Scientist: The target is a DUF971 domain-containing protein from Chloroflexota: MNNLTPAQKTPQNIEVDIRQREVRITWQDGVQHTFTFDDLRRICPCAVCNELRRSDDPLRILTPDQQVVNADLLPARPVEMVGNYGLQFFWQDGHNSGIYAFDYLRQMGDGQETG

The starting antibody Fv, numbered sequentially along its heavy (H:) and light (L:) chains, with target residues left unprefixed, is: VH: QVQLQESGPGLVKPSQTLSLTCSFSGFSLDIRYVAVGWIRQPSGKGLEWLAHIEYDDEKNYNPSLKSRLTISKDTSKNQVSLKITSVTAADTAVYFCARINTLFRVIQSWGQGTLVTVSS VL: DIQMTQSTSSLSASVGDRVTITCRASQSIRNNLNWYQQKPGKAVKLLIYWAYNLQSGVPSRFSGSGSGTDYTLTISSLQQEDFATYFCQQGYTSVGTFGQGTKLEIK

In silico complex, binder last:
């Protein structure tokens, strides 16, 4: 879905709060979204995480790494830019393969507000 | 509300060490991806990035000047200091303190600058 | 070491003119190009980051364009307060480098 304007999907500020366990993004259009670390882990866009989310089996048994609760980022360097279009988050358990494009993050944040 | 203020000696003799202090408010240096650094401008000339120090104490120096530069911070005082050894007339410039976002790789805020003249 | 070149050191223009200022990098910087405005007696101000993105509070008459090695700052209708010196800066390396500046003067 690419109906977002540049201002809606360009970050003006990104704050990582290790203590409150959240990432706050202020977009150029003035909207601010707060993502908990658990929210970010749950919406990880990597191939493995997408495969797990597509499972409709009600009897599936999650492995220990699929049962991530209280996800934590590395405290010193928790995030890096990927180009100028997204973020890579560095989890303490080493699950670092997801690249969160800014348009994806904007859409996920907008989805939280409809709740 | 972000403010940065440079403090320096005004006049320094050749071969001495130039010491600069930046006092800042409205933010803390222990915020992730925040850095404070120094940029200088000789009269009528362009800007030269000298050094910056990050929230996690990582230090970054201009490679052409690295042997003469030392940057340090005192997070409890909201201060960052720069030393330049063995100064010459070429070090005469306005020196700016700056707040840098190292995630975005952009200089977000600048101080007003302080003039340092190297003269005998 | 990435060299940034602003080939024009001074421009004269009138209020209402469209002005373009160019900046060239010695290698591709992949849109890691920032623009700053400097006026005497005032703090330097960030205008544009990542080649195209207006900083909060910057008037919409400012815009950025370009890619690779060649970048442009445009002021669509020059105002009295826009007479200043403009610097480009590459943010591709951890220690960035600046162009020499372009001084925009009243004609």
């Amino acid at each position: 879905m690419n109906n977002l304007t540049p201002a809606q999907k360009t970050p003006q500020n990104i704050e990582v709060d290790i203590r409150q366990r959240e990432v706050r993004i202020t977009w150029q259009d003035g909207v601010q979204h707060t993502f908990t670390f658990d929210d970010l882990r749950r919406i990880c866009p990597c191939a493995v995480c997408n495969e797990l989310r597509r499972s409709d089996d009600p009897l599936r048994i999650l492995t220990p790494d699929q049962q991530v609760v209280n996800a934590d980022l590395l405290p010193a360097r928790p995030v890096e830019m990927v180009g100028n279009y997204g973020l890579q988050f560095f989890w303490q358990d080493g699950h670092n393969s997801g690249i969160y494009a800014f348009d994806y993050l904007r859409q996920m944040g907008d989805g939280q507000e409809t709740g | 509300q972000v403010q940065l203020q440079e403090s320096g000696p005004g006049l320094v003799k050749p071969s001495q060490t130039l010491s600069l202090t930046c006092s800042f408010s409205g933010f803390s240096l222990d915020i992730r991806y925040v850095a404070v650094g120094w940029i200088r401008q000789p009269s009528g000339k362009g800007l030269e990035w000298l050094a910056h120090i990050e929230y996690d104490d990582e230090k970054n120096y201009n490679p052409s000047l690295k042997s003469r530069l030392t940057i340090s911070k005192d997070t409890s005082k909201n201060q960052v200091s720069l030393k330049i050894t063995s100064v010459t007339a070429a070090d005469t410039a306005v020196y700016f303190c700056a707040r840098i976002n190292t995630l975005f790789r952009v200089i977000q805020s600048w101080g007003q600058g302080t003039l340092v003249t190297v003269s005998s | 070491d990435i060299q940034m070149t602003q080939s024009t050191s001074s421009l004269s223009a009138s209020v209402g003119d469209r002005v373009t200022i160019t900046c060239r990098a010695s290698q591709s910087i992949r849109n890691n190009l920032n623009w700053y405005q400097q006026k005497p007696g005032k703090a330097v101000k960030l205008l544009i980051y990542w080649a195209y993105n207006l900083q909060s509070g910057v008037p919409s008459r400012f815009s950025g364009s370009g890619s690779g090695t060649d970048y442009t700052l445009t002021i669509s209708s020059l105002q009295q307060e826009d007479f200043a010196t403009y610097f480009c800066q590459q943010g591709y390396t951890s220690v960035g480098t600046f162009g020499q500046g372009t001084k925009l003067e009243i004609k």

Colleague: All structures and outcomes here are a model's predictions, unverified by measurement.

Scientist: Following H:Y33F, H:L103V and H:F104S, how does binding compare with the start, our first reference?

Colleague: It is predicted to be far worse. In the reference, H:Y33 in CDR-H1 lies against P78 and V79 and hydrogen-bonds to the V79 backbone. In CDR-H3, H:L103 meets I14 and V79 through M81, while H:F104 covers P11 through I14. The mutations remove a hydroxyl and much nonpolar surface, but the variant cannot be placed reliably, and their effects are inseparable.

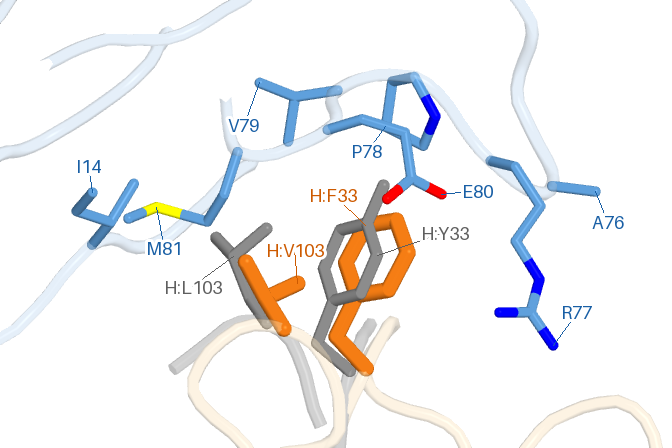
H:Y33F and H:L103V overlaid on the earlier pose near I14, P78, V79 and M81, with old side chains gray, new ones orange and target residues blue. The close-ups each come from a single predicted structure, whose polar contacts are dashed; the description keeps to bonds found in a majority of the models.

Scientist: Is binding gained or reduced with H:E58D, H:L103F and H:R105Q?

Colleague: Greatly reduced, the model predicts, with no dependable pose. Shortening H:E58 in CDR-H2 might strain its salt bridge to R77, and phenylalanine might crowd the space H:L103 fills. H:R105 has no stable target contact to lose.

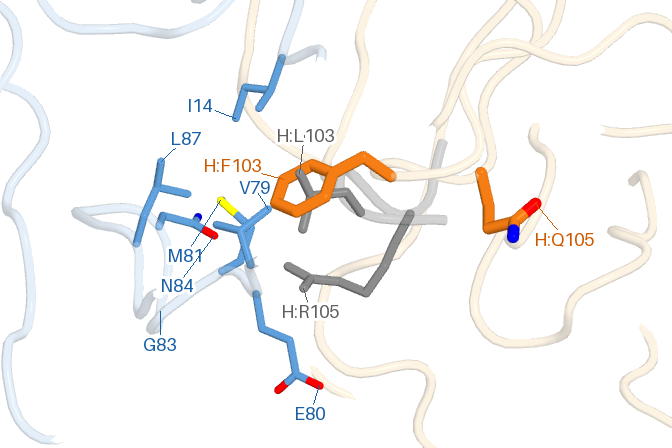
H:L103F and H:R105Q with I14, V79, M81 and N84.

Scientist: After H:R32L, does the binder attach better than before?

Colleague: Yes, it is predicted to attach far better, and becomes the reference. This CDR-H1 position gives up a hydrogen bond to the P75 backbone, keeps I18 and P78, and adds V16. Those three nonpolar neighbors probably suit leucine better than charged arginine.

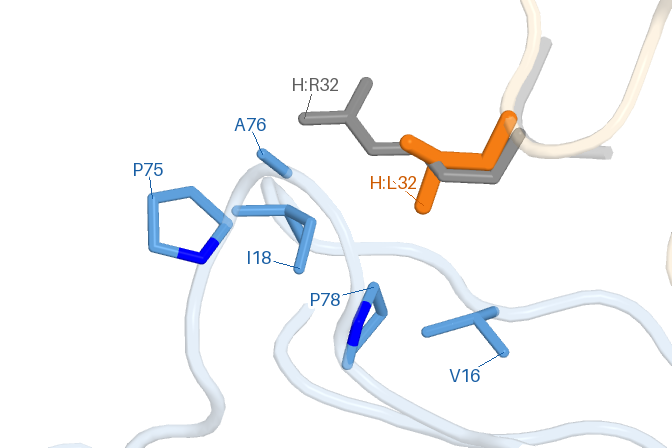
H:R32L with V16, I18, P75 and P78.

Scientist: Does the H:Y33W variant hold on more tightly?

Colleague: Seemingly not; its modelled grip loosens sharply, and its placement is uncertain. Tryptophan lacks tyrosine's hydroxyl and may be too bulky for the space beside P78 and V79.

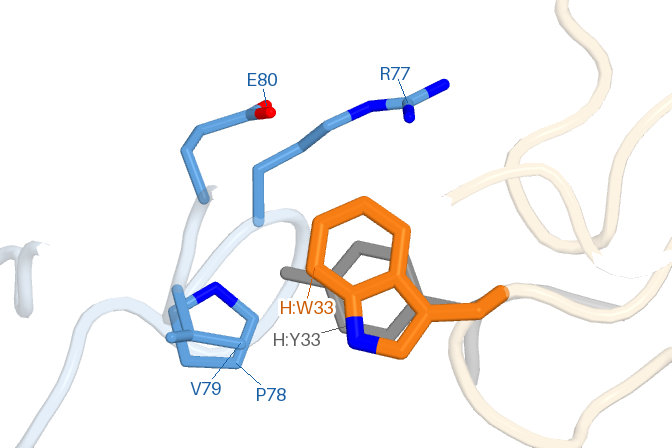
H:Y33W overlaid on the earlier pose near R77, P78 and V79.

Scientist: How does the binder compare following H:L32P and H:N60D?

Colleague: It is expected to bind far worse, with no clear bound arrangement. Proline replaces the leucine touching V16, I18 and P78, and its constrained backbone could distort the loop. H:N60 in CDR-H2 makes no lasting target contact, though a new charge there may also matter.

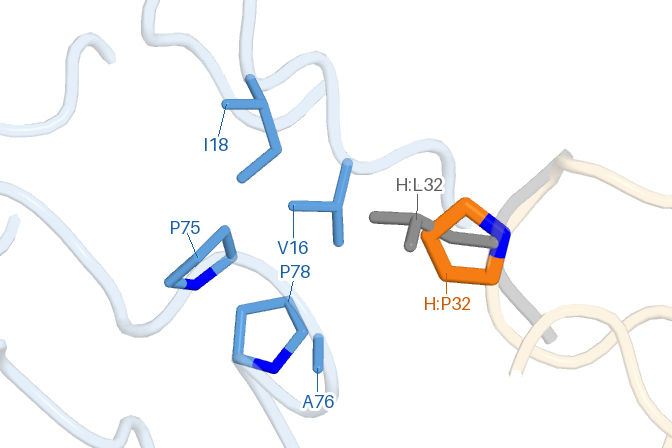
H:L32P overlaid on the earlier pose near V16, I18 and P78.

Scientist: Is binding gained or reduced with L:W50L?

Colleague: Reduced, by the prediction. This CDR-L2 tryptophan spans P11, M81 and N84, whereas leucine reaches only N84, adding a hydrogen bond from its own backbone. Elsewhere, among other shifts, H:D30 gains a salt bridge to R19 and H:D56 loses one to R77. The broad ring seems useful for bridging separate stretches of the target.

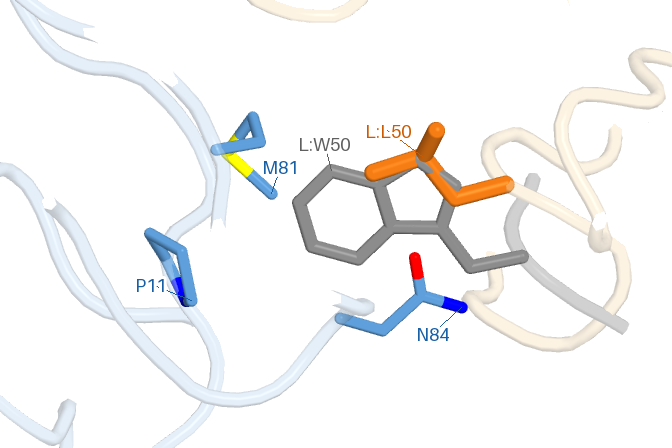
L:W50L with P11, M81 and N84.

Scientist: After H:F104L and L:Y52S, does it attach better?

Colleague: Yes, it attaches better in the model, and both mutations join the reference. H:L104 keeps N13 and I14 but lets go of P11 and Q12. Neither residue at L:52 steadily touches the target. Meanwhile H:N101 gains a hydrogen bond to the I14 backbone and H:I31 meets D17, as H:Y55 and H:D56 lose their bonds to A76 and R77. The smaller leucine may let the binder settle along the strand containing I14, but this trial isolates neither mutation.

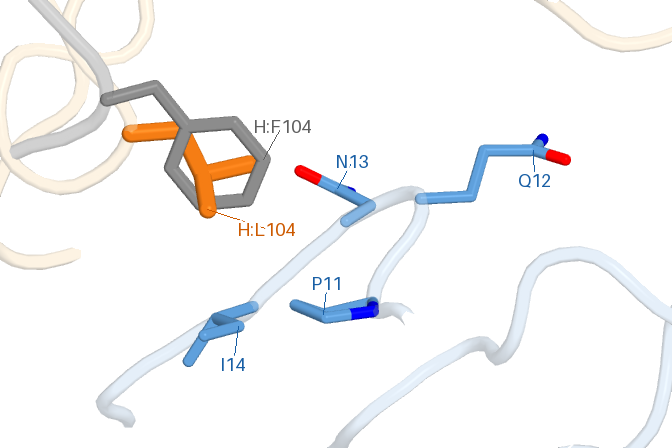
H:F104L with P11, Q12, N13 and I14.

Scientist: Does the H:L103H variant hold on more tightly?

Colleague: Seemingly not; its predicted hold is far weaker, and no trustworthy pose emerges. The leucine nestles among I14, V79, E80 and M81. That mostly greasy patch probably accommodates a polar, rigid ring poorly.

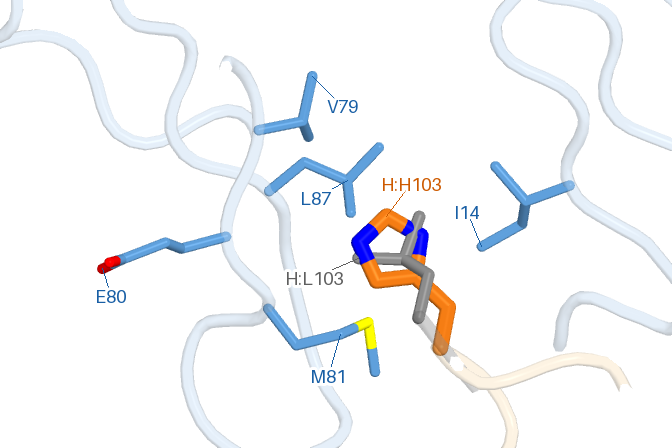
H:L103H with I14, V79, E80 and M81.

Scientist: Following H:Y33G, H:E58W and L:R30G, how does it compare?

Colleague: It is predicted to bind better, so all three carry forward. H:G33 surrenders tyrosine's packing and hydrogen bond and only grazes I14, while H:W58 loses the R77 salt bridge. In CDR-L1, the L:G30 backbone hydrogen-bonds to N84, which arginine merely brushed. H:L32 trades I18 for V79, H:V34 reaches E15, H:L104 reaches P11, and H:L103 leaves V79 and E80. The glycines may allow the binder to reseat, though no single mutation can take the credit.

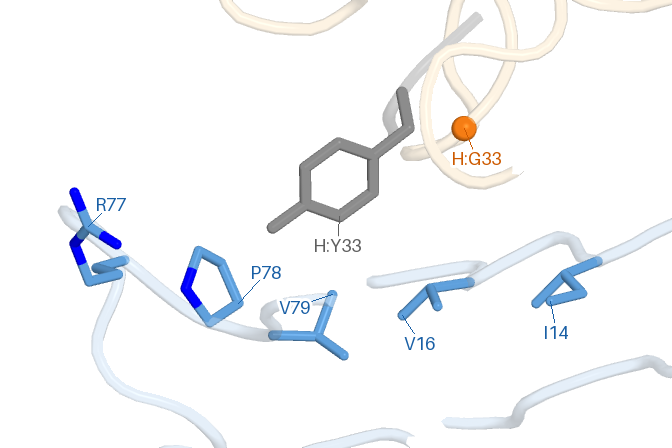
H:Y33G with I14, V16, P78 and V79.

Scientist: Is binding gained or reduced with L:L54N?

Colleague: Neither; predicted binding is about unchanged, and the reference stays. Both residues hydrogen-bond to Q28 through the CDR-L2 backbone, which probably explains why the side chain matters little.

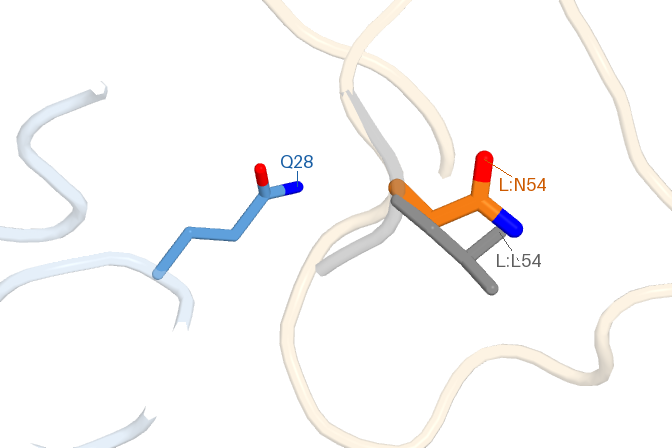
L:L54N with Q28.

Scientist: After H:L32R, H:V34L and L:G30P, does it attach better?

Colleague: No, it is expected to attach far less well, and its position is unresolved. H:L32 now rests against V16, P78 and V79, with a backbone-to-backbone hydrogen bond to V16, and arginine returns a charge to that patch. H:V34L adds bulk beside E15, while proline could disturb the L:G30 backbone bond to N84. Any of these might contribute.

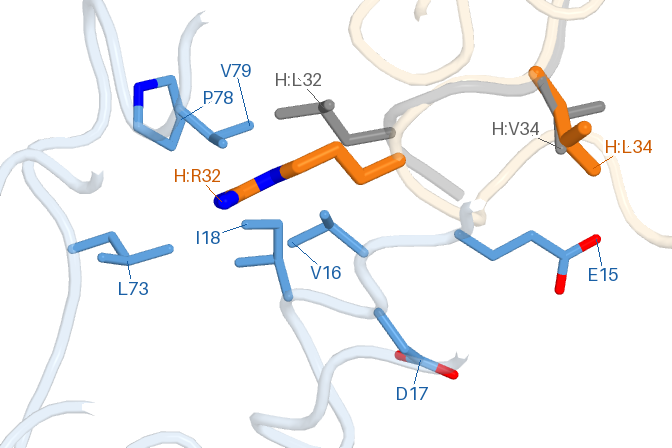
H:L32R and H:V34L overlaid on the earlier pose near E15, V16, P78 and V79.

Scientist: Does the variant with H:N101W and L:W50T hold on more tightly?

Colleague: Seemingly not; its computed grip is far looser, without a reliable pose. Tryptophan is unlikely to reproduce the hydrogen bonds from H:N101 to N13 and the I14 backbone. Threonine also looks too small to replace L:W50 across P11, M81, N84 and F102.

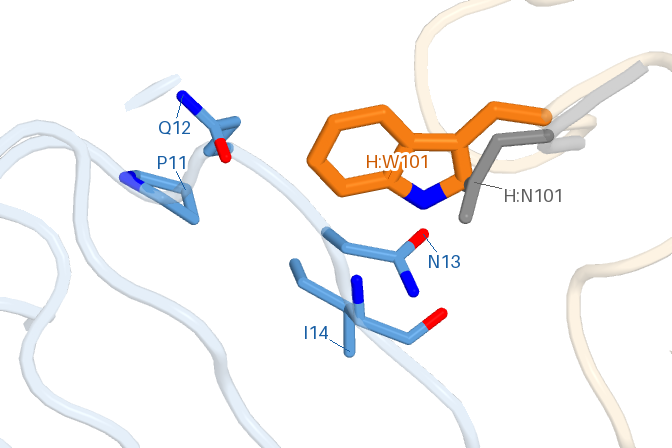
H:N101W overlaid on the earlier pose near Q12, N13 and I14.

Scientist: How does it compare following H:L32I and L:N32L?

Colleague: It is predicted to bind worse than the reference. H:I32 keeps the V16 backbone bond and packing against V16 and P78, but touches I18 instead of V79. In CDR-L1, L:N32L exchanges a hydrogen bond to N84 for contact with M81, while H:L103 shifts from M81 to V79. The lost bond or the altered packing could be responsible.

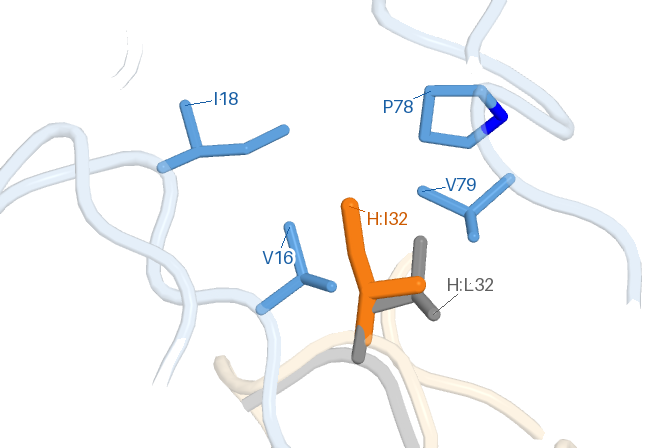
H:L32I with V16, I18, P78 and V79.

Scientist: Is binding gained or reduced with H:D30T and L:N53S?

Colleague: Neither, in the model, so the reference stands. H:T30 loses aspartate's salt bridge to R19. L:N53 sits against T10, whereas serine only skims T10 and Q28, and H:L104 loses N13. These contacts apparently contribute little overall.

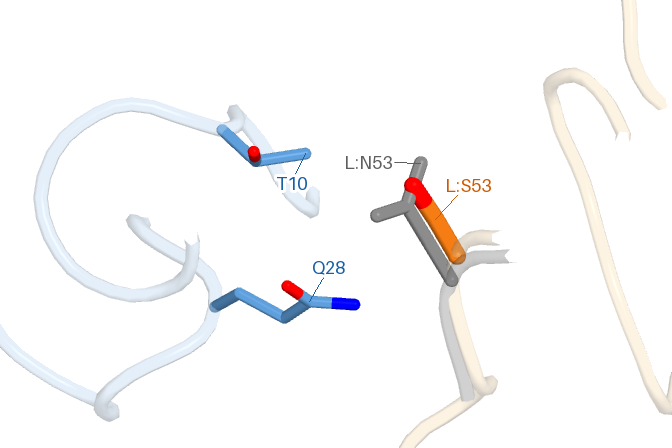
L:N53S with T10 and Q28.

Scientist: With L:N53S and L:Y92S together, does it attach better?

Colleague: No, it is predicted to attach about as before, and neither is kept. Contact with T10 fades again, as does that between H:L104 and N13. Position L:92 in CDR-L3 has no consistent target partner with either side chain.

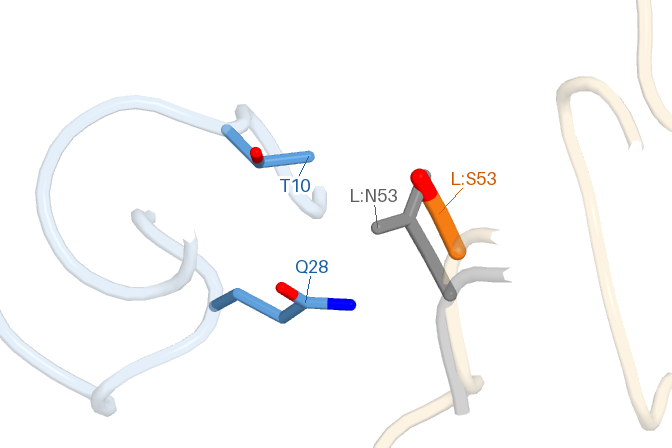
L:N53S beside T10 and Q28.

Scientist: Does the L:Y49H variant hold on more tightly?

Colleague: Seemingly not; its modelled grip stays similar, and the reference keeps tyrosine. At this framework position, histidine loses the T10 packing but preserves the hydrogen bond to the P11 backbone, which may be the more useful interaction. H:L104 also picks up Q12.

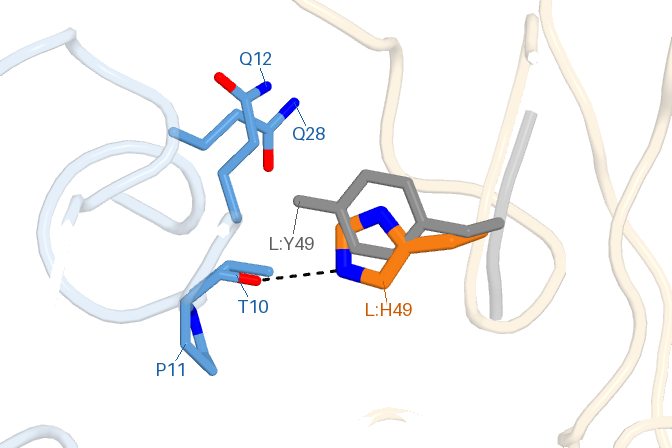
L:Y49H with T10, P11 and Q12.

Scientist: Which design ranks best overall?

Colleague: The one carrying H:R32L, H:Y33G, H:E58W, H:F104L, L:R30G and L:Y52S. It has a confidently modelled interface and is predicted to bind far better than the start: VH: QVQLQESGPGLVKPSQTLSLTCSFSGFSLDILGVAVGWIRQPSGKGLEWLAHIEYDDWKNYNPSLKSRLTISKDTSKNQVSLKITSVTAADTAVYFCARINTLLRVIQSWGQGTLVTVSS VL: DIQMTQSTSSLSASVGDRVTITCRASQSIGNNLNWYQQKPGKAVKLLIYWASNLQSGVPSRFSGSGSGTDYTLTISSLQQEDFATYFCQQGYTSVGTFGQGTKLEIK

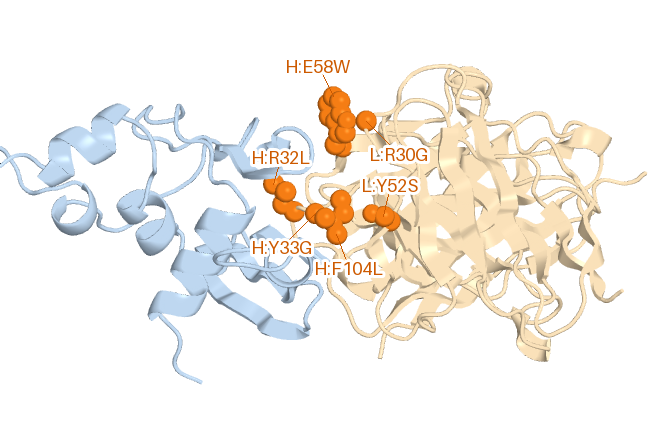
The whole final complex, with the target pale blue, the binder pale orange and side chains that differ from the start as orange spheres.

Scientist: What does this target want from a binder?

Colleague: The predictions favor leucines against its nonpolar surface: H:L32 on V16, P78 and V79, H:L103 on I14 and M81, and H:L104 on P11 and I14. They also favor a broad aromatic ring at L:50, spanning P11, M81, N84 and F102. Single mutations support the choices at H:32, H:103 and L:50, whereas H:L104 and the glycines at H:33 and L:30 are supported only in combination.

Around that core, the favored design hydrogen-bonds to the strand from Q12 to V16 through H:N101, H:Q108 and the H:L32 backbone, and to N84 through L:N32 and the L:G30 backbone. Positions H:30, L:49, L:53, L:54 and L:92 tolerate the substitutions tried, and salt bridges to R77 appear dispensable. The predictions argue against arginine at H:32, tryptophan at H:33, histidine at H:103 and a smaller residue at L:50, and less certainly against proline where the binder's backbone makes a hydrogen bond.